# Fitting a nanobody around a phenylalanine on an ASCH domain

A phenylalanine sits in a loop of an ASCH domain-containing protein from Actinomycetota, and the nanobody examined here gathers side chains around its ring. Everything said here about structure and binding comes from computational predictions, not measurements.

Target sequence: MENREPLAPLLLAFPGPVRDRLVAAVLEGRKVATTGLLAEYEAEREELPPVGERSALIDSAGREVAVVELTGVRVLPLGAADLQLALDEGEGHTSVAQWRADHERFWHGEEMREALGDPEFTVHDGTLLVVERFRVVERL

Starting nanobody: EVQLVESGGGLVQTGDSLRLSCAASGSRIVFTEAAWFRQAPGKQRELVARVDWDRNTDYADFAKVRFTISRDTAKQTVYLQMSSLRPEDTAVYYCAVLHRYRQYWGQGTQVTVSS

Computed backbone of the complex, before any changes:
């Protein structure tokens, strides 16, 4: 018997202008990657997502607009992040330095430090990232 | 996984104040954004207020003057302070948080404002 269960939703930001911008970036192929910290997965005792996993991209009206498939999951050091990764995140960064500065502001913030249980948490070139790459495989 | 529980709703009179609380429990996770939404009978759910990890806030027009969102990171709690309540504020109020492209929602707490 075939599995007919719906795909898990992929919810980018809360509904509104930010979600609209991110959804458009994914649909147009400008956003094809996202980056997180390996330490965050470890603290949550969460496995990295499997390549091939599919999700339904949800717009601000709550409608499924695309099927997105995870095409790659890579662990790499922060110092190895390059311009292509910064561009592929589709957030408007135009340099590695800009991308890194924005991410470091988030990673060194109160929320991350509380979640990791380390009030002095800082990143450096050897800090391991999880880079997830994905693509639209079907318009809905 | 994360569980969100709203509290602080109830029946109040026009002009009263209420503070809604949303406590997160379960897994320790990073909330990039937290928000309050509301849904009145026969209406679509609408944003009331949001606050990001850097404490930047954004409010719906009806809330800008009368409502304040805040968060306590150590307690993993999000608050909505509501003042000068009006009958049109009657709704179920929902807390929501965003974690790595996933959203978690509470069950809602009813706020009823009588004339």
């Amino acid at each position: 018997m075939e599995n007919r269960e719906p795909l898990a939703p992929l919810l980018l930001a809360f509904p509104g202008p930010v979600r609209d911008r991110l959804v458009a970036a994914v649909l147009e192929g400008r956003k094809v990657a996202t980056t997180g910290l390996l330490a965050e997965y470890e603290a949550e005792r969460e496995e990295l997502p499997p390549v091939g996993e599919r999700s339904a991209l949800i717009d601000s009206a709550g409608r499924e607009v695309a099927v997105v498939e995870l095409t790659g999951v890579r662990v790499l050091p922060l110092g190895a992040a390059d311009l292509q990764l910064a561009l592929d995140e589709g957030e408007g960064h135009t340099s590695v330095a800009q991308w890194r500065a924005d991410h470091e502001r988030f990673w060194h913030g109160e929320e991350m430090r509380e979640a990791l249980g380390d009030p002095e948490f800082t990143v450096h070139d050897g800090t391991l990232l999880v880079v997830e790459r994905f693509r639209v495989v079907e318009r809905l | 996984e994360v569980q969100l529980v709203e509290s602080g709703g109830g029946l109040v009179q026009t002009g009263d104040s209420l503070r809604l609380s949303c406590a997160a429990s379960g897994s320790r996770i990073v909330f990039t954004e937290a928000a309050w939404f509301r849904q009145a009978p026969g209406k679509q759910r609408e944003l009331v207020a949001r606050v990001d990890w850097d404490r930047n806030t954004d409010y719906a027009d009806f809330a800008k003057v009368r409502f304040t969102i805040s968060r306590d990171t150590a307690k993993q709690t999000v608050y909505l302070q509501m003042s000068s309540l009006r009958p049109e504020d009657t709704a179920v109020y929902y807390c929501a948080v965003l974690h790595r492209y996933r959203q978690y929602w509470g069950q809602g707490t009813q706020v009823t404002v009588s004339s």

That residue is target Phe14. The site also includes the target's helical Phe106 and acidic patches around its Glu44 and Glu111.

Each variant is built on the best design so far, called the reference, and compared with it. Residues belong to the nanobody unless marked as the target's, and numbering is sequential rather than by an antibody scheme. CDR1, CDR2 and CDR3 are the nanobody's binding loops.

## 1. Positions 30, 31 and 100

Q: What happens with leucine in place of Val30 and tyrosine in place of Phe31 in CDR1, plus tyrosine in place of Arg100 in CDR3?

A: The combination is predicted to destabilize the complex greatly. In the reference, Val30 rests against target Phe106, Glu111 and Met112, Phe31 grazes target Glu111, and Arg100 forms salt bridges with target Glu40, Glu44 and Glu46. The variant cannot be placed reliably, so lost charge pairing is only a plausible cause.

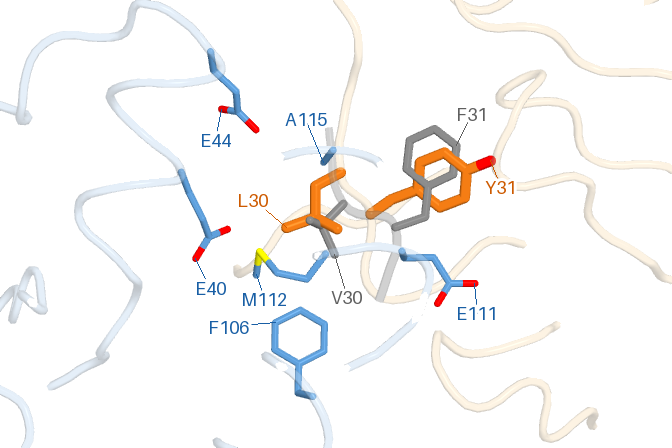
Leucine in place of Val30 and tyrosine in place of Phe31, old side chains gray and new orange, with target Glu40, Phe106, Glu111 and Met112 in blue. The close-ups each come from a single predicted structure, whose polar contacts are dashed; the text follows the consensus of the predictions, so the two can differ.

## 2. Positions 99 and 100

Q: How does CDR3 respond to tyrosine in place of His99 and methionine in place of Arg100?

A: The predicted effect is strongly negative. His99's hydrogen bond to target Glu44 disappears. Methionine keeps arginine's packing against target Tyr41 but, being neutral, cannot keep the salt bridges. Either loss could matter in such an acidic patch.

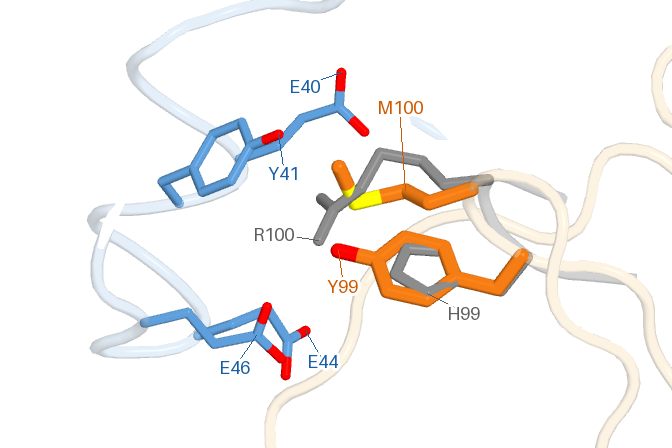
Tyrosine in place of His99 and methionine in place of Arg100, with target Glu40, Tyr41, Glu44 and Glu46.

## 3. Positions 28 and 53

Q: What about lysine in place of Arg28 in CDR1 and phenylalanine in place of Trp53 in CDR2?

A: This pair is predicted to destabilize the complex. Lys28 gains a salt bridge to target Glu114, while Gln103 loses its hydrogen bond to target Arg19. Phe53 still lies against target Arg105 and Phe106, though its smaller ring may cover them less well.

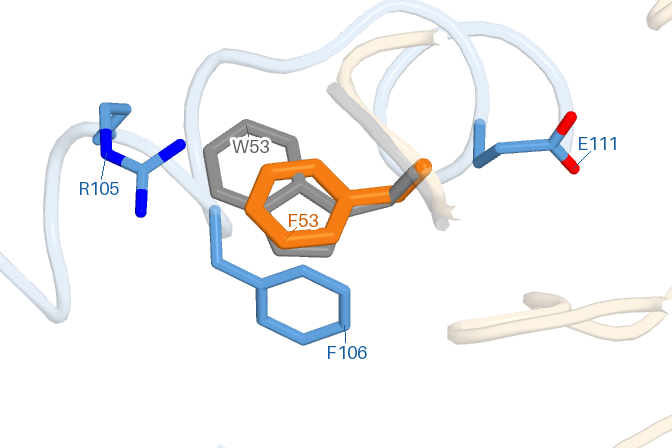
Phenylalanine in place of Trp53, with target Arg105, Phe106 and Glu111.

## 4. Position 28

Q: What does lysine in place of Arg28 do alone?

A: Its predicted effect is about neutral, and the starting design remains the reference. Arg28 only brushes target Glu44 and Ala115, whereas lysine pairs with target Glu114. Gln103 again loses its bond to target Arg19. Since variant 3 shares these changes, its decline points to the loss of Trp53.

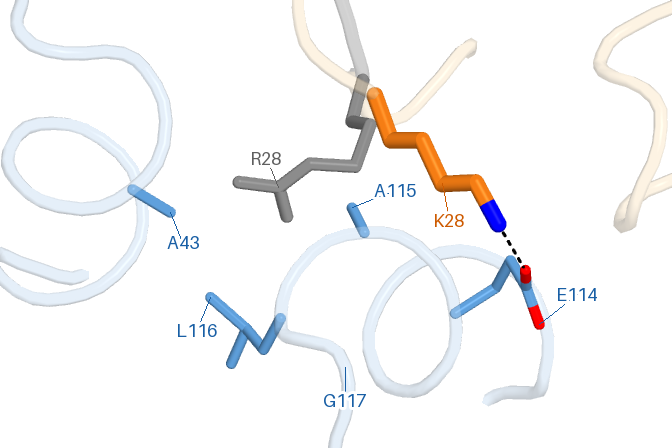
Lysine in place of Arg28, with target Glu114 and Ala115.

## 5. Positions 28, 101 and 103

Q: What if lysine in place of Arg28 joins histidine in place of Tyr101 and alanine in place of Gln103 in CDR3?

A: Together they are predicted to stabilize the complex, and all three enter the reference. Lys28 pairs with target Glu114, and CDR3 rearranges along the target loop. Tyr101's backbone hydrogen bond to target Leu11 gives way to one from His101 to target Ala13. Ala103 gives up glutamine's bonds to target Ala13 and Arg19 but bonds backbone to backbone with target Leu11.

Because lysine alone changes little, the CDR3 replacements probably contribute, perhaps by letting the backbones settle together.

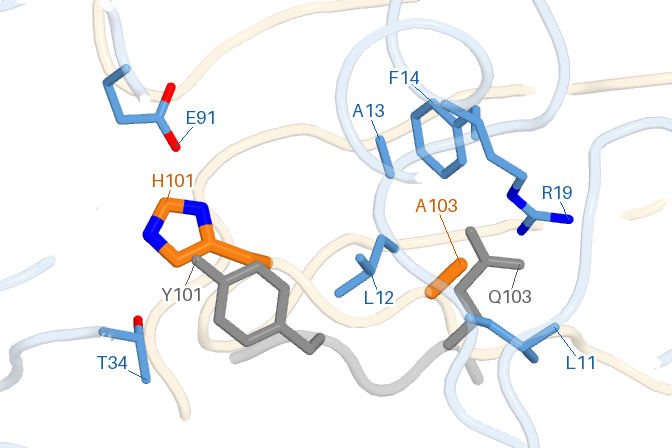
Histidine in place of Tyr101 and alanine in place of Gln103, with target Leu11, Ala13, Phe14 and Arg19.

## 6. Positions 35 and 100

Q: What follows from leucine in place of Ala35 in CDR1 and glutamine in place of Arg100?

A: The predicted effect is severely negative, with no dependable binding arrangement. Ala35 touches target Phe14, so leucine may crowd the ring. Glutamine lacks the charge that Arg100 offers the target's glutamates. These possible costs cannot be separated here.

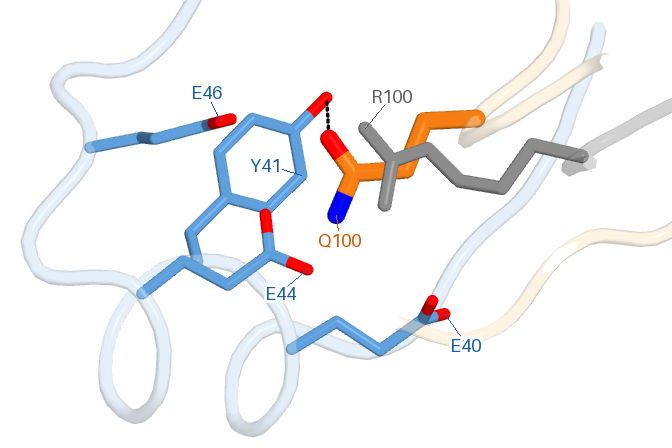
Glutamine in place of Arg100, with target Glu40, Tyr41, Glu44 and Glu46.

## 7. Position 55

Q: How does histidine in place of Arg55 fare in CDR2?

A: Predicted stability is essentially unchanged, and the reference stays. A salt bridge to target Glu110 becomes a hydrogen bond, suggesting that a full positive charge is dispensable here.

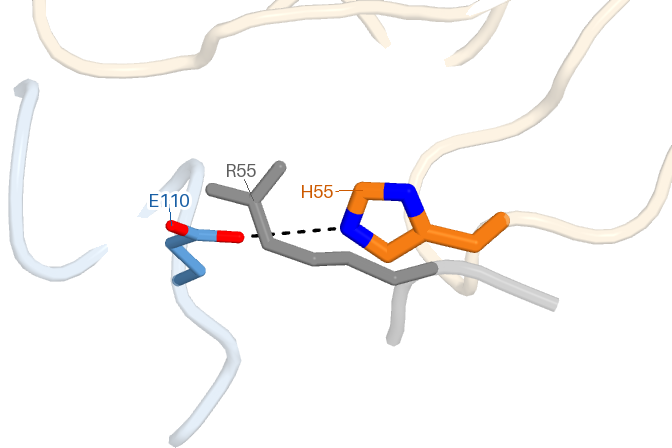
Histidine in place of Arg55, with target Glu110.

## 8. Position 32

Q: What comes of serine in place of Thr32 in CDR1?

A: The predicted effect is positive, and Ser32 is carried forward. Both side chains touch target Phe106, but serine is smaller by a methyl group. Elsewhere, His99 gains a hydrogen bond to target Glu40, as does Arg100 to target Tyr41. The trim may let the loops seat more comfortably.

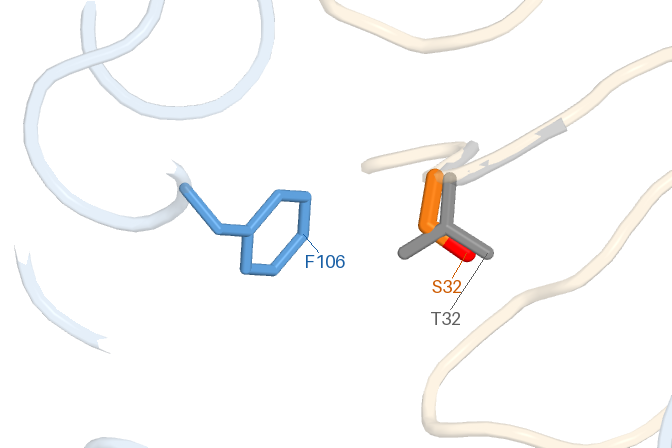
Serine in place of Thr32, with target Phe106.

## 9. Positions 54, 100 and 101

Q: What about glutamine in place of Asp54 in CDR2, with phenylalanine in place of Arg100 and arginine in place of His101?

A: These are predicted to destabilize the complex sharply. Position 54 makes little contact before or after. Phe100 lies against target Glu40, Tyr41 and Glu46 without arginine's salt bridges or hydrogen bond. Arg101 finds a salt bridge to target Glu132, but a charge next door apparently cannot make up for the losses.

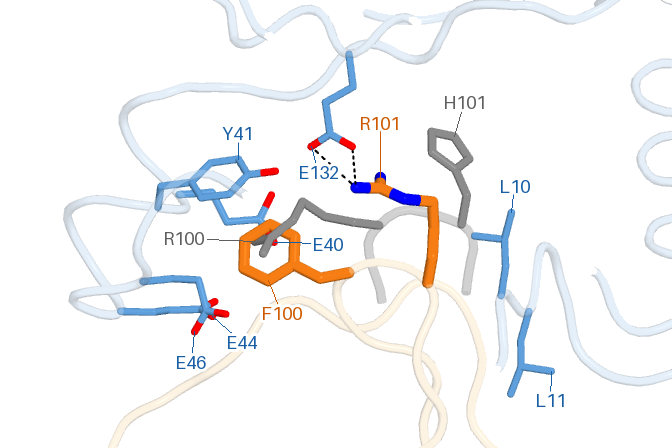
Phenylalanine in place of Arg100 and arginine in place of His101, with target Leu11, Glu40, Tyr41, Glu46 and Glu132.

## 10. Positions 30, 34 and 53

Q: What happens with alanine in place of Val30 and methionine in place of Ala34 in CDR1, plus phenylalanine in place of Trp53?

A: A large negative effect is predicted, and no trustworthy model of the complex emerges. Val30 and Trp53 both meet target Phe106, so shrinking them may loosen that packing. Ala34 scarcely reaches target Phe14, but methionine adds bulk that must fit somewhere.

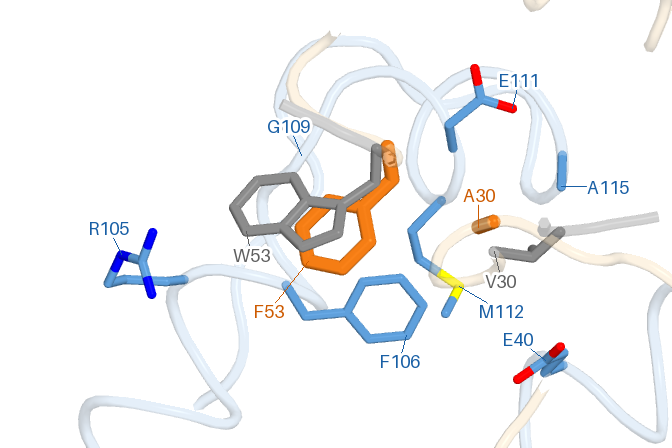
Alanine in place of Val30 and phenylalanine in place of Trp53, overlaid on the earlier design's pose, with target Arg105, Phe106, Glu111 and Met112.

## 11. Position 34

Q: And methionine in place of Ala34 by itself?

A: This replacement alone is predicted to destabilize the complex greatly. Methionine, like alanine, hardly touches target Phe14, yet the nanobody shifts and Val30 leaves target Glu40 and Phe106. The larger side chain may disturb the nanobody's own packing and move the residues that do touch the target.

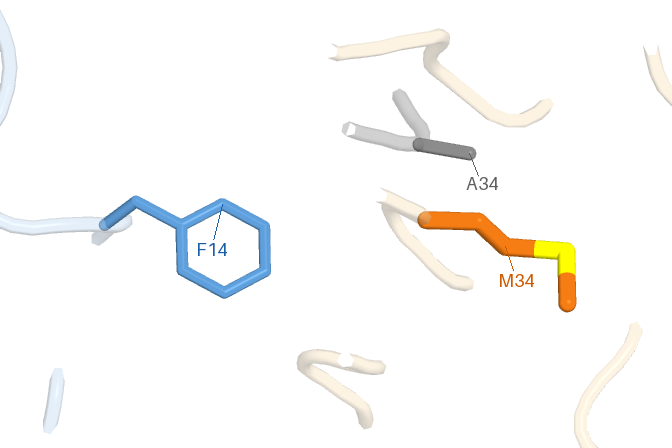
Methionine in place of Ala34, with target Phe14.

## 12. Positions 30 and 102

Q: What results from alanine in place of Val30 and, in CDR3, lysine in place of Arg102?

A: The predicted effect is roughly neutral, and neither is kept. Ala30 retains target Glu111 and Met112 but loses target Glu40 and Phe106, while Lys102 lacks arginine's contact with target Leu10. New contacts, including a hydrogen bond from Glu33 to the backbone of target Phe14, may compensate.

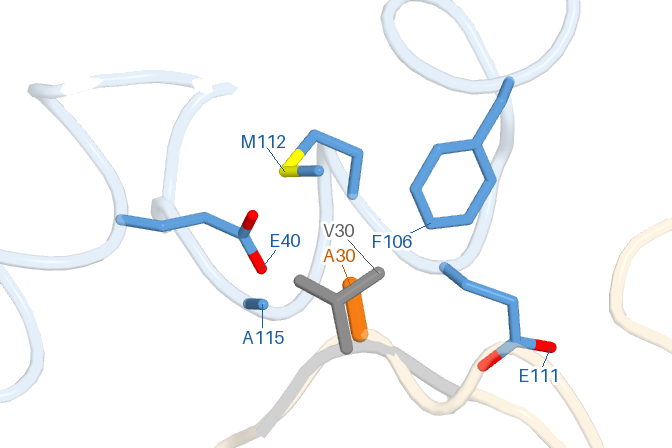
Alanine in place of Val30, with target Glu40, Phe106, Glu111 and Met112.

## 13. Positions 33 and 103

Q: How do tyrosine in place of Glu33 in CDR1 and valine in place of Ala103 fare?

A: They are predicted to destabilize the complex substantially. Tyr33 keeps contact with target Phe14, and Val103 keeps the backbone bond to target Leu11 while adding packing. However, His99, Arg100 and His101 lose hydrogen bonds to target Glu40, Tyr41 and Ala13, respectively. Extra bulk at either position may nudge CDR3 out of line.

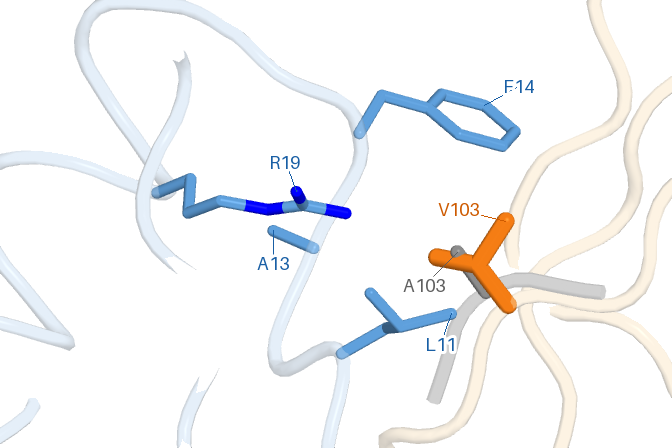
Valine in place of Ala103, with target Leu11, Ala13, Phe14 and Arg19.

## 14. Positions 29 and 55

Q: What about leucine in place of Ile29 in CDR1 and leucine in place of Arg55?

A: The pair is predicted to stabilize the complex and joins the reference. Leu29 rests against target Glu44, which isoleucine only skims. Leu55 gives up the salt bridge to target Glu110 and finds no lasting partner. Hydrogen bonds appear between Phe31's backbone and target Glu111, and between Glu33 and target Phe14's backbone. Leucine's different branching may suit position 29, though neither replacement is tested alone.

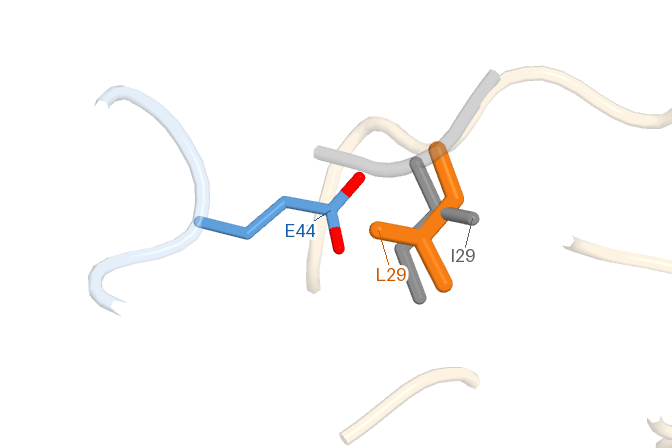
Leucine in place of Ile29, with target Glu44.

## 15. Positions 34, 50 and 53

Q: What follows from leucine in place of Ala34, with phenylalanine in place of Arg50 and methionine in place of Trp53 in CDR2?

A: The predicted effect is heavily negative, leaving the nanobody's placement uncertain. In the reference, Arg50 touches target Phe14 and Trp53 covers target Arg105 and Phe106. Enlarging Ala34 and removing tryptophan both echo earlier setbacks, and Phe50 may also contribute.

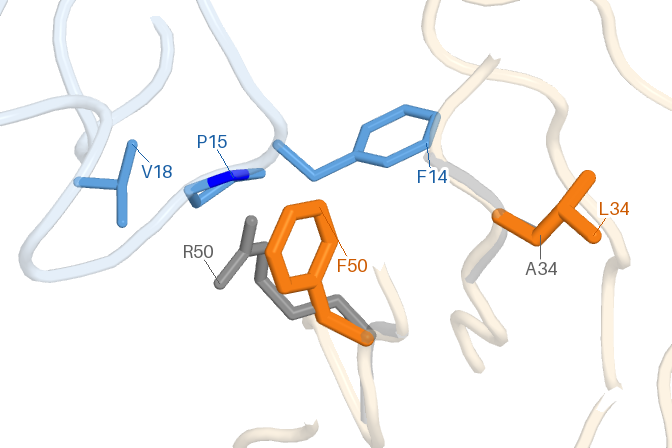
Phenylalanine in place of Arg50 and leucine in place of Ala34, overlaid on the earlier design's pose, with target Phe14, Pro15 and Val18.

## 16. Positions 29, 34 and 56

Q: What happens with phenylalanine in place of Leu29, proline in place of Ala34 and, in CDR2, threonine in place of Asn56?

A: The set is predicted to destabilize the complex severely, and its contacts cannot be read reliably. Leu29 had target Glu44 as a partner, while Asn56 had no consistent one. Proline restricts the backbone and removes a hydrogen bond donor, so it may distort the fold, but the cause is unresolved.

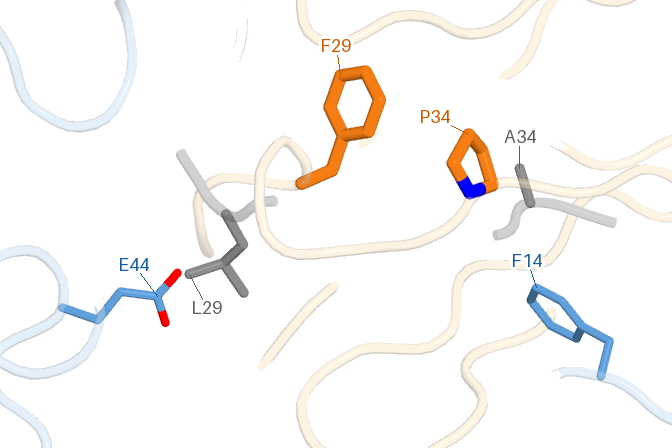
Phenylalanine in place of Leu29 and proline in place of Ala34, with target Phe14 and Glu44.

## 17. Positions 33 and 100

Q: What comes of arginine in place of Glu33 and glycine in place of Arg100?

A: A strongly negative effect is predicted, with no convincing placement on the target. Arginine reverses the charge of a side chain that bonds to target Phe14's backbone. Glycine removes the one that pairs with target Glu40, Glu44 and Glu46. Either could be responsible.

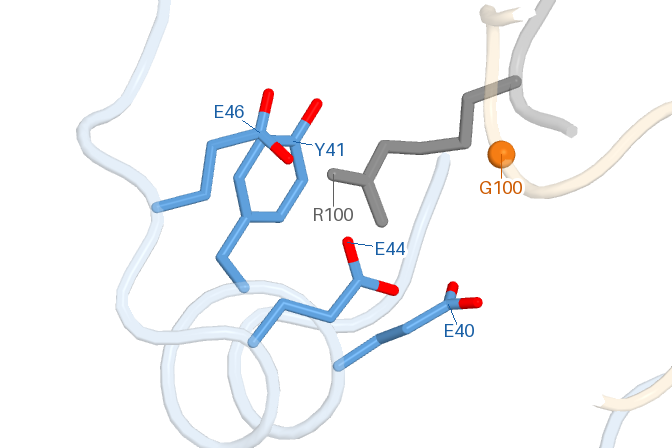
Glycine in place of Arg100, overlaid on the earlier design's pose, with target Glu40, Tyr41, Glu44 and Glu46.

## The resulting design

Variant 14 is the best overall, carrying Lys28, Leu29, Ser32, Leu55, His101 and Ala103. Together these are predicted to stabilize the complex greatly relative to the start, and the interface is modelled with confidence.

Final sequence: EVQLVESGGGLVQTGDSLRLSCAASGSKLVFSEAAWFRQAPGKQRELVARVDWDLNTDYADFAKVRFTISRDTAKQTVYLQMSSLRPEDTAVYYCAVLHRHRAYWGQGTQVTVSS

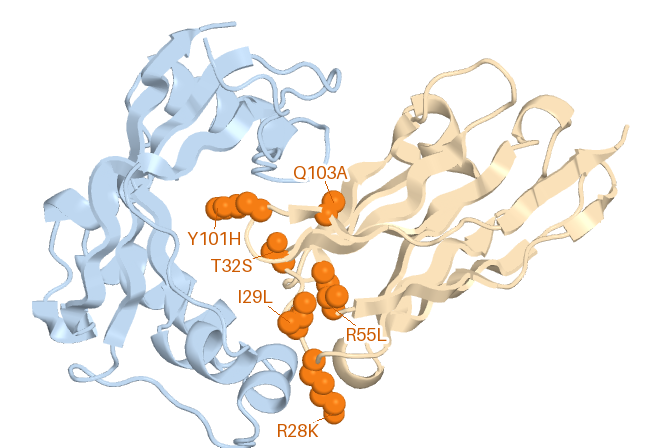
The whole final complex, target pale blue and nanobody pale orange, with side chains that differ from the start as orange spheres.

## What this target wants from a binder

The predictions favor a close-fitting pocket for target Phe14, built from nonpolar Ala35, Phe37, Ala96 and Leu98 together with Glu33 and Arg50. Beside it, they favor backbone pairing between CDR3 and target Leu11, with histidine at 101 and alanine at 103 as the preferred combination.

At the target's acidic patches, they favor positive charges and hydrogen bond donors: Arg100 for target Glu40, Glu44 and Glu46, helped by His99, and framework Arg71 and Gln76 for target Glu111. Every variant lacking Arg100 fares far worse, although each also carries other replacements. Charge at position 55 appears optional.

Over target Arg105 and Phe106, the predictions favor the broad ring of Trp53, with modest aliphatic side chains at 29 and 30 and serine at 32 in the neighboring loop. They argue against shrinking Trp53, removing the charge at 100, adding bulk at 33 and 103 together, or enlarging Ala34, which seems to matter despite hardly touching the target.